Interface mutations in a minibinder against a bacterial nucleotidyl transferase domain

The target is a bacterial polymerase nucleotidyl transferase domain-containing protein, or one domain of it: MKTLEEIKEWLVQHQSVLQERYQIRELGIFGSYIRQEQTESSDVDVLVEFSKTPSLLKFVNLENYLSDNLGVKVDLVHKAGLKPRIGKRILAEVVYL

The starting design is a minibinder of 66 residues: SLTRSEQHLLNAQLEYDRLKRMLAAGEGSKAQQAENRTQVMLLAKNTPKMRAKIKKYYTTSADEDQ

Co-folded model of the target and the binder:
Amino acid sequence: MKTLEEIKEWLVQHQSVLQERYQIRELGIFGSYIRQEQTESSDVDVLVEFSKTPSLLKFVNLENYLSDNLGVKVDLVHKAGLKPRIGKRILAEVVYL
Amino acid sequence: SLTRSEQHLLNAQLEYDRLKRMLAAGEGSKAQQAENRTQVMLLAKNTPKMRAKIKKYYTTSADEDQ
């Protein structure tokens, strides 16, 4: 199981490529990995903000790319349009890169 | 009016329908047809996942009507 630190290191190392290829403005990690409650079956929850909103296919390709390279299932969540209550909770715990 | 998330689903449905029509008609090269089949499979696999993600995380038009 990858650690939070290993996940953060990979994302930081590839941040420029991700930003250029997928028009990402910002990335953050939230959820069980940040709360140190993750199990072997836990997803890595990633919050993304785009400078240009991608198509659904491009969004899925990004999620799959991250999952494949990190060796763990990534749940990619778009920051724009979040529900008020869950959005407030996510934003309170998210760690940006 | 539609939220951003519902607009994503509508746009994905329109693209899915277009690709299915092209495949049924045998349109495009062998390479293009293979790519279109791949894209149809990705859309079909991921639309339910996106719908669940929208329900969990994103405001919908039903929420705006309240």

The site combines a hydrophobic helical face of the target (Leu56, Leu57, Phe59 and Val60) with the stretch from Asp75 to Ile90, which runs through a strand, a loop and another helix. The binder's first helix lies against target Thr53, Leu56 and Ala80. Its second helix follows the hydrophobic face and reaches the acidic Glu63 and Asp75, and the binder loop after it lies along the target's strand and loop. All structures and effects on binding described here are computed predictions, not measurements.

Applied to the starting design, Q39L is predicted to disfavor binding. Gln39, in the binder's second helix, rests against target Leu57. Leucine might seem a natural partner for that side chain, but the variant cannot be placed reliably on the target, and the contacts do not explain the loss. Gln39 stays.

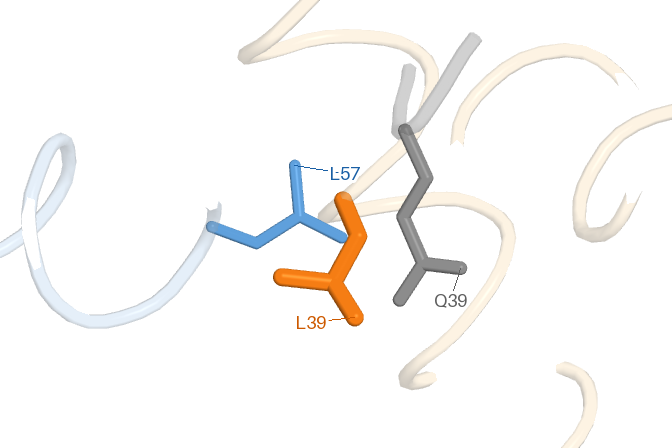
Q39L beside target Leu57, with the old side chain gray, the new one orange and the target blue, as in all close-ups. Each close-up shows one of several predicted models, with close polar atoms joined by dashes; the text goes by what most predictions agree on, which may be fewer bonds.

Introducing K53I+Y58I into the binder lowers its predicted affinity. Binder Lys53 forms salt bridges with target Glu63 and Asp75 and a hydrogen bond to the Leu76 backbone. Binder Tyr58 lies against target Val77, His78, Gly81 and Leu82 and bonds to the His78 backbone. Isoleucine supplies neither a charge nor a ring, and the variant's bound position is uncertain. Either mutation could be responsible, and neither is kept.

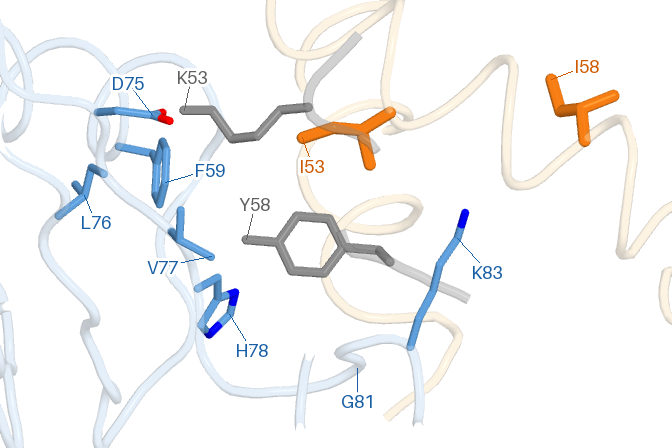
K53I+Y58I laid onto the earlier design's pose, near target Phe59, Asp75, Leu76, Val77 and His78.

The Y57E variant is expected to bind less tightly than the starting design. Tyr57, in the binder's loop, sits among target Val77, Leu82, Ile86 and Ile90, hydrogen bonds to Asp75 and pairs its backbone with that of Lys83. The glutamate variant has no well-defined binding mode, plausibly because it brings a negative charge into a hydrophobic pocket beside an aspartate. The starting design remains the best so far.

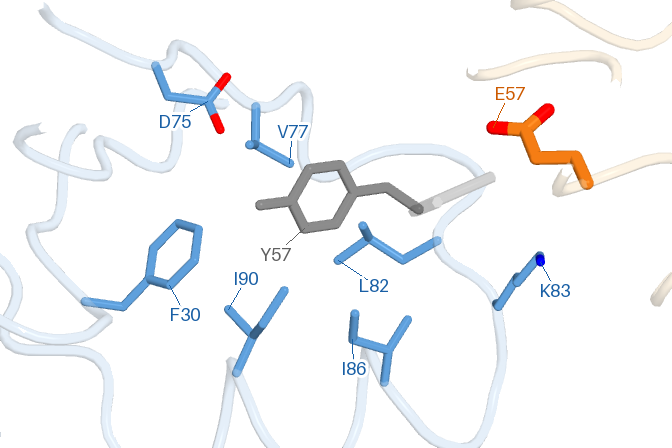
Y57E superimposed on the earlier design's pose, among target Asp75, Val77, Leu82, Ile86 and Ile90.

T47M favors binding in the prediction. Position 47, in the binder's second helix, only grazes target Leu56, whether it holds threonine or methionine. A longer nonpolar side chain may suit this hydrophobic face, and methionine generally fits a helix better than threonine does, but the contacts themselves show no clear cause. T47M is carried forward.

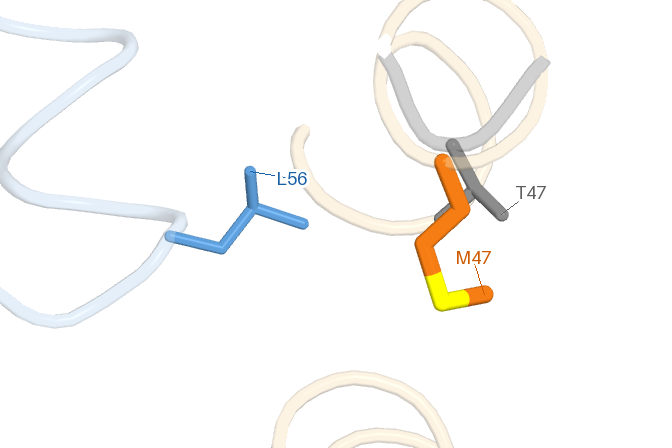
T47M next to target Leu56.

Introducing Y57S+Y58R into the T47M design sharply lowers its computed affinity. The pair removes both of the binder's neighboring loop rings, one from the pocket by target Ile86 and Ile90 and the other from the surface of His78, Gly81 and Leu82. No dependable complex emerges. Serine is probably too small for the pocket and arginine a poor substitute for a ring, though their effects cannot be separated. Both tyrosines stay.

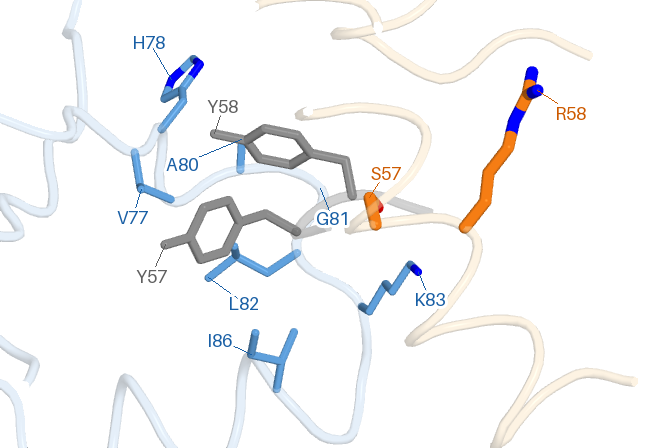
Y57S+Y58R laid onto the earlier design's pose, with target Val77, His78, Gly81, Leu82 and Ile86.

The Y58Q variant is expected to bind far less tightly than the best design so far and is set aside. Here binder Tyr58 changes alone, taking its ring away from target His78, Gly81 and Leu82, and the binder's placement becomes uncertain. Glutamine can still form hydrogen bonds, which suggests that this ability is not enough without the broad, flat ring.

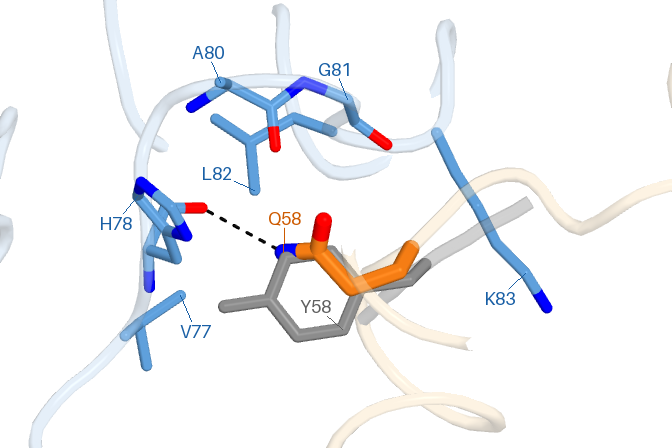
Y58Q near target Val77, His78, Gly81 and Leu82.

Applied to the best design so far, L43M disfavors binding in the model. Leu43, in the binder's second helix, leans on target Leu57, whereas methionine finds no lasting partner. New contacts appear further along the helix, including a salt bridge from binder Lys49 to target Glu63 and contact between binder Met50 and target Val60, but they apparently do not compensate. Leu43 is retained.

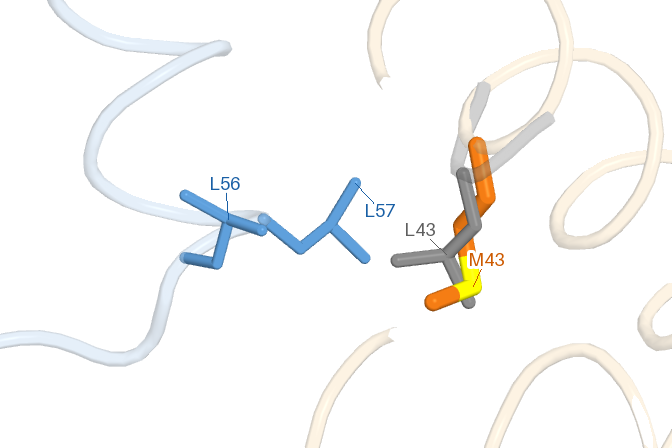
L43M beside target Leu56 and Leu57.

Introducing Y57E, this time alongside T47M, greatly lowers predicted affinity. The binder again loses the ring that occupies the pocket of target Val77, Leu82, Ile86 and Ile90, and again it cannot be positioned with confidence. Burial of a charge and repulsion from target Asp75 remain the likely causes, and the mutation is dropped.

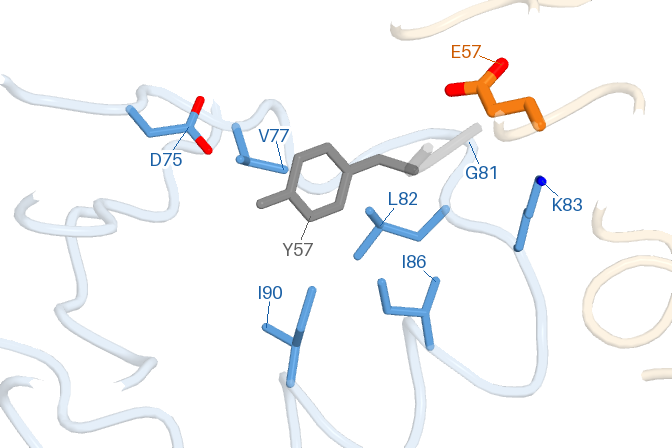
Y57E overlaid on the pose of the T47M design, with target Asp75, Val77, Lys83, Ile86 and Ile90.

The K55N+Y57H variant is predicted to bind much more weakly than the best design so far. Binder Lys55 hydrogen bonds to target Lys83 through its own backbone, which asparagine could in principle also do. Histidine keeps a ring at position 57, but one that may be too small and polar for the pocket. With two mutations and no reliable bound structure, that reading is tentative. Neither is kept.

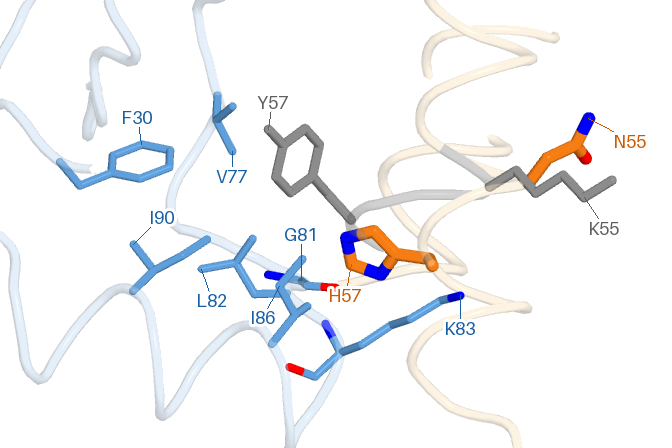
K55N+Y57H laid onto the earlier design's pose, near target Val77, Leu82, Lys83, Ile86 and Ile90.

Y58E strongly disfavors binding in the prediction and is not carried forward. A carboxylate replaces the binder ring that covers target His78, Gly81 and Leu82, and no clear bound arrangement results. Since neutral glutamine is also very costly here, the missing ring probably accounts for the loss better than the charge alone.

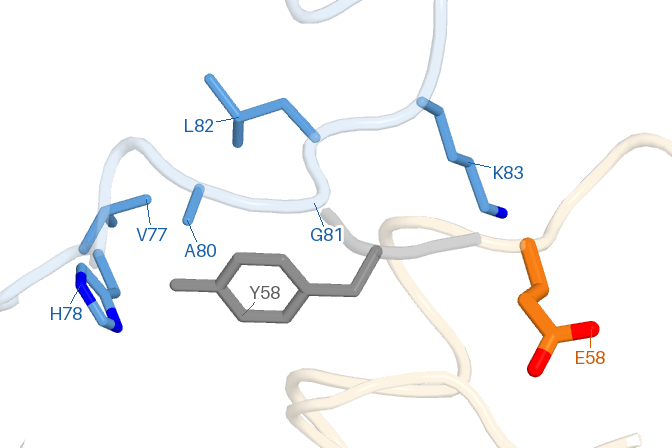
Y58E superimposed on the earlier design's pose, beside target Val77, His78, Gly81 and Leu82.

Introducing Y58F leaves the binder's predicted affinity about the same. Phenylalanine gives up the hydrogen bond to the target His78 backbone but still lies against His78, Gly81 and Leu82, and it also meets Val77. Binder Tyr57 loses its contact with target Leu82. Together with the glutamine and glutamate variants, this suggests that the ring matters more than the hydroxyl. With no gain, Tyr58 stays.

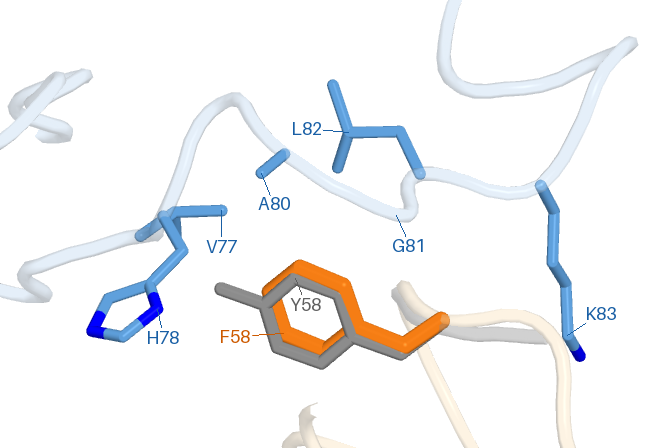
Y58F with target Val77, His78, Gly81 and Leu82.

The H8I+I54Q variant is expected to bind far more tightly than the best design so far. In the binder's first helix, His8 hydrogen bonds to the target Pro54 backbone, while Ile8 instead fits against Thr53 and Leu56. Nearby, binder Arg4 gains contacts with target Thr53, His78 and Ala80. In the second helix, Ile54 has no consistent partner and Gln54 just brushes target Lys83. Closer seating of the first helix is a plausible cause, but neither mutation is tested alone. Both are carried forward.

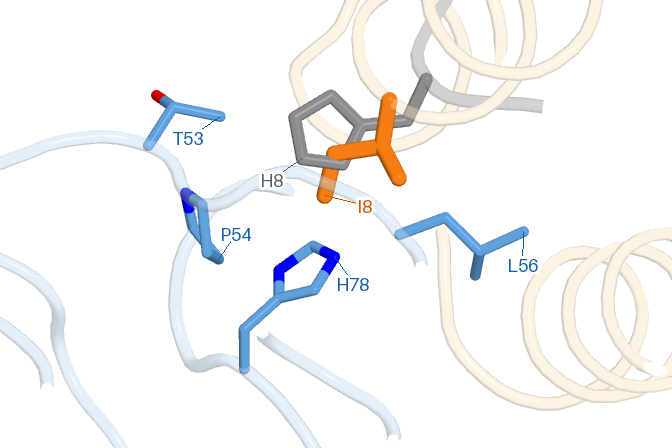
H8I among target Thr53, Pro54, Leu56 and His78.

Applied to this new best design, Y57N is computed to disfavor binding strongly. Asparagine keeps a hydrogen bond to target Asp75 but loses the contacts with Val77, Ile86 and Ile90 and the backbone pairing with Lys83. Binder Lys55 also loses its bond to that lysine, although binder Glu6 gains a salt bridge to it. The bond to Asp75 thus appears insufficient without a ring filling the pocket, and Tyr57 is retained.

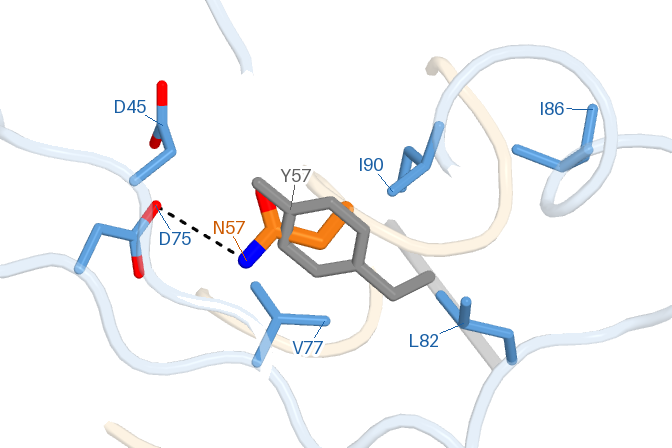
Y57N with target Asp45, Asp75, Val77, Leu82, Ile86 and Ile90.

Introducing R4M into the binder raises its predicted affinity. Arg4, early in the first helix, hydrogen bonds to target Thr53 and lies against Thr53, His78 and Ala80. Methionine gives up the bond, keeps those neighbors and also reaches Phe50, while binder Ile8 shifts from target Thr53 to Pro54. An uncharged, flexible side chain seems to suit this partly aromatic patch. R4M joins the best design so far.

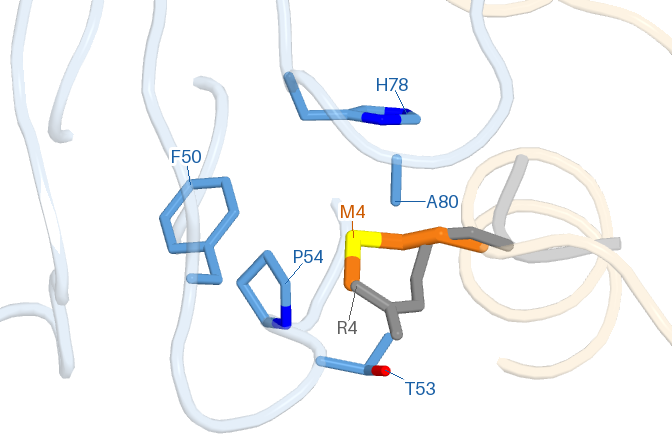
R4M near target Phe50, Thr53, Pro54, His78 and Ala80.

The M50Q variant is expected to bind about as well as the best design so far. Met50, in the binder's second helix, contacts target Leu56 and Phe59, and glutamine does the same. The two side chains are similar in length, so reach may matter more here than strict hydrophobicity. Met50 stays.

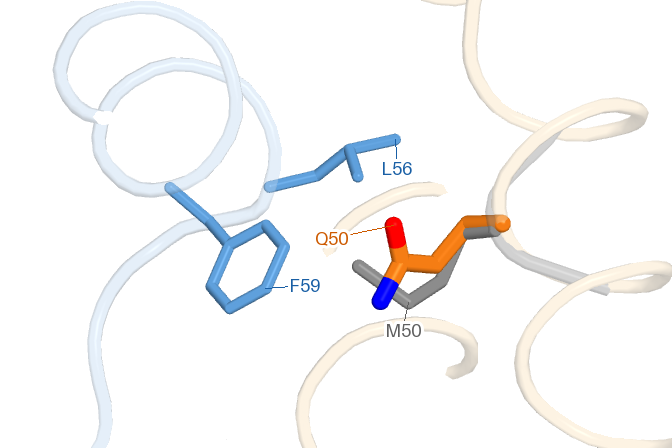
M50Q beside target Leu56 and Phe59.

Y58H+T59K is binding-neutral in the model. Binder His58 keeps the bond to the target His78 backbone and adds another hydrogen bond to that residue. It stays against His78 and Leu82 but loses Val77 and Gly81. Binder Lys59 preserves the backbone pairing that Thr59 makes with target Gly81, drops a further bond to it, and extends along Gly81 to Pro84. A smaller ring seems acceptable at position 58, though the lysine may offset a cost. The pair is not adopted.

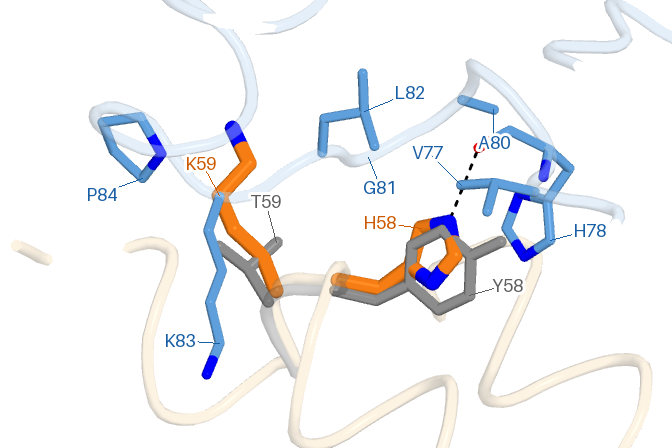
Y58H+T59K with target Val77, His78 and the stretch from Ala80 to Pro84.

Introducing I8E+L43V lowers the computed affinity by a wide margin. Binder Ile8 sits against target Pro54 and Leu56, whereas glutamate only skims them and Thr53. Binder Met4 loses contact with target Thr53 and His78, and binder Gln7 loses its hydrogen bond to Thr53. In the second helix, Val43 still meets target Leu57, and Lys49 gains a salt bridge to target Glu63. The pattern points to a charge unsettling the first helix, although valine may contribute. Neither mutation is kept.

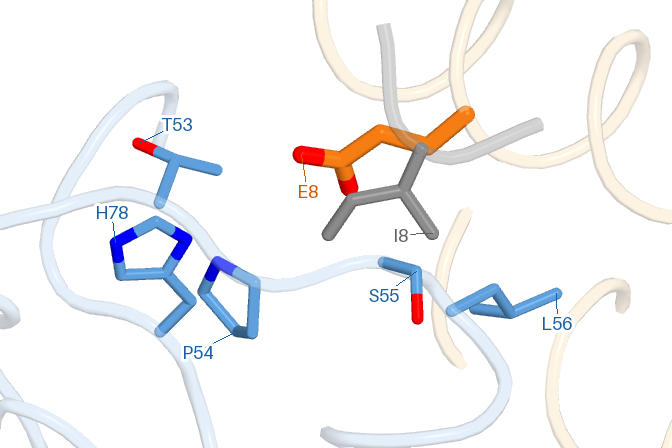
I8E near target Thr53, Pro54, Ser55, Leu56 and His78.

The K45I variant is predicted to bind about as tightly as the best design so far. Position 45 lies in the binder's second helix, but neither lysine nor isoleucine makes sustained contact with the target, which probably explains why removing the charge matters little. Lys45 is retained.

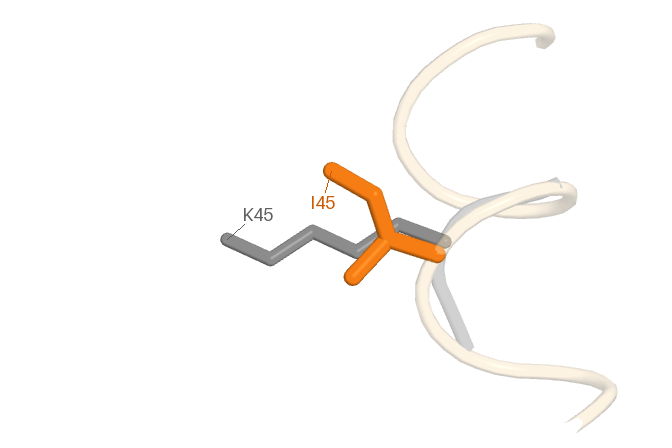
K45I on the binder, with no target residue close enough to be drawn.

The best design overall carries R4M+H8I+T47M+I54Q. Its interface is modelled with confidence, and it is predicted to bind far better than the starting design. Its sequence is: SLTMSEQILLNAQLEYDRLKRMLAAGEGSKAQQAENRTQVMLLAKNMPKMRAKQKKYYTTSADEDQ

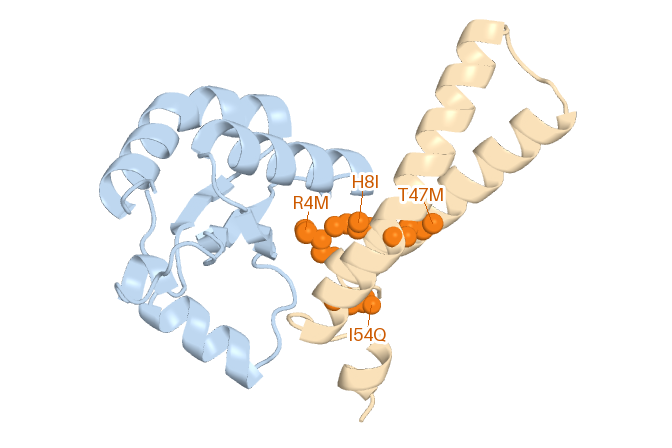
The whole final complex, with the target pale blue, the binder pale orange and the side chains that differ from the start as orange spheres.

Against this target, the predictions favor a binder with two adjacent rings in its loop. Position 57 needs tyrosine among the residues tried, apparently because it both fills the pocket of target Val77, Ile86 and Ile90 and bonds to Asp75. Position 58 is more permissive, accepting tyrosine, phenylalanine or, together with Lys59, histidine. Backbone hydrogen bonds from binder positions 55, 57 and 59 tie this segment to target Gly81 and Lys83. Acidic or other polar side chains without a ring are best avoided at both 57 and 58.

On the binder's first helix, the predictions favor nonpolar side chains: methionine at position 4, reaching target Phe50 and His78, and isoleucine at position 8, against Pro54 and Leu56. A negative charge at position 8 appears unwelcome, although all evidence for that position comes from paired mutations, and Ile8 arrives together with Gln54.

On the second helix, they favor glutamine over leucine at 39, leucine over methionine at 43 and methionine over threonine at 47, so added hydrophobicity is not a general remedy. Lys53 is worth preserving opposite target Glu63 and Asp75, though its contribution is not isolated. Position 50 tolerates glutamine, and position 45, which has no regular partner on the target, accepts isoleucine with little predicted effect.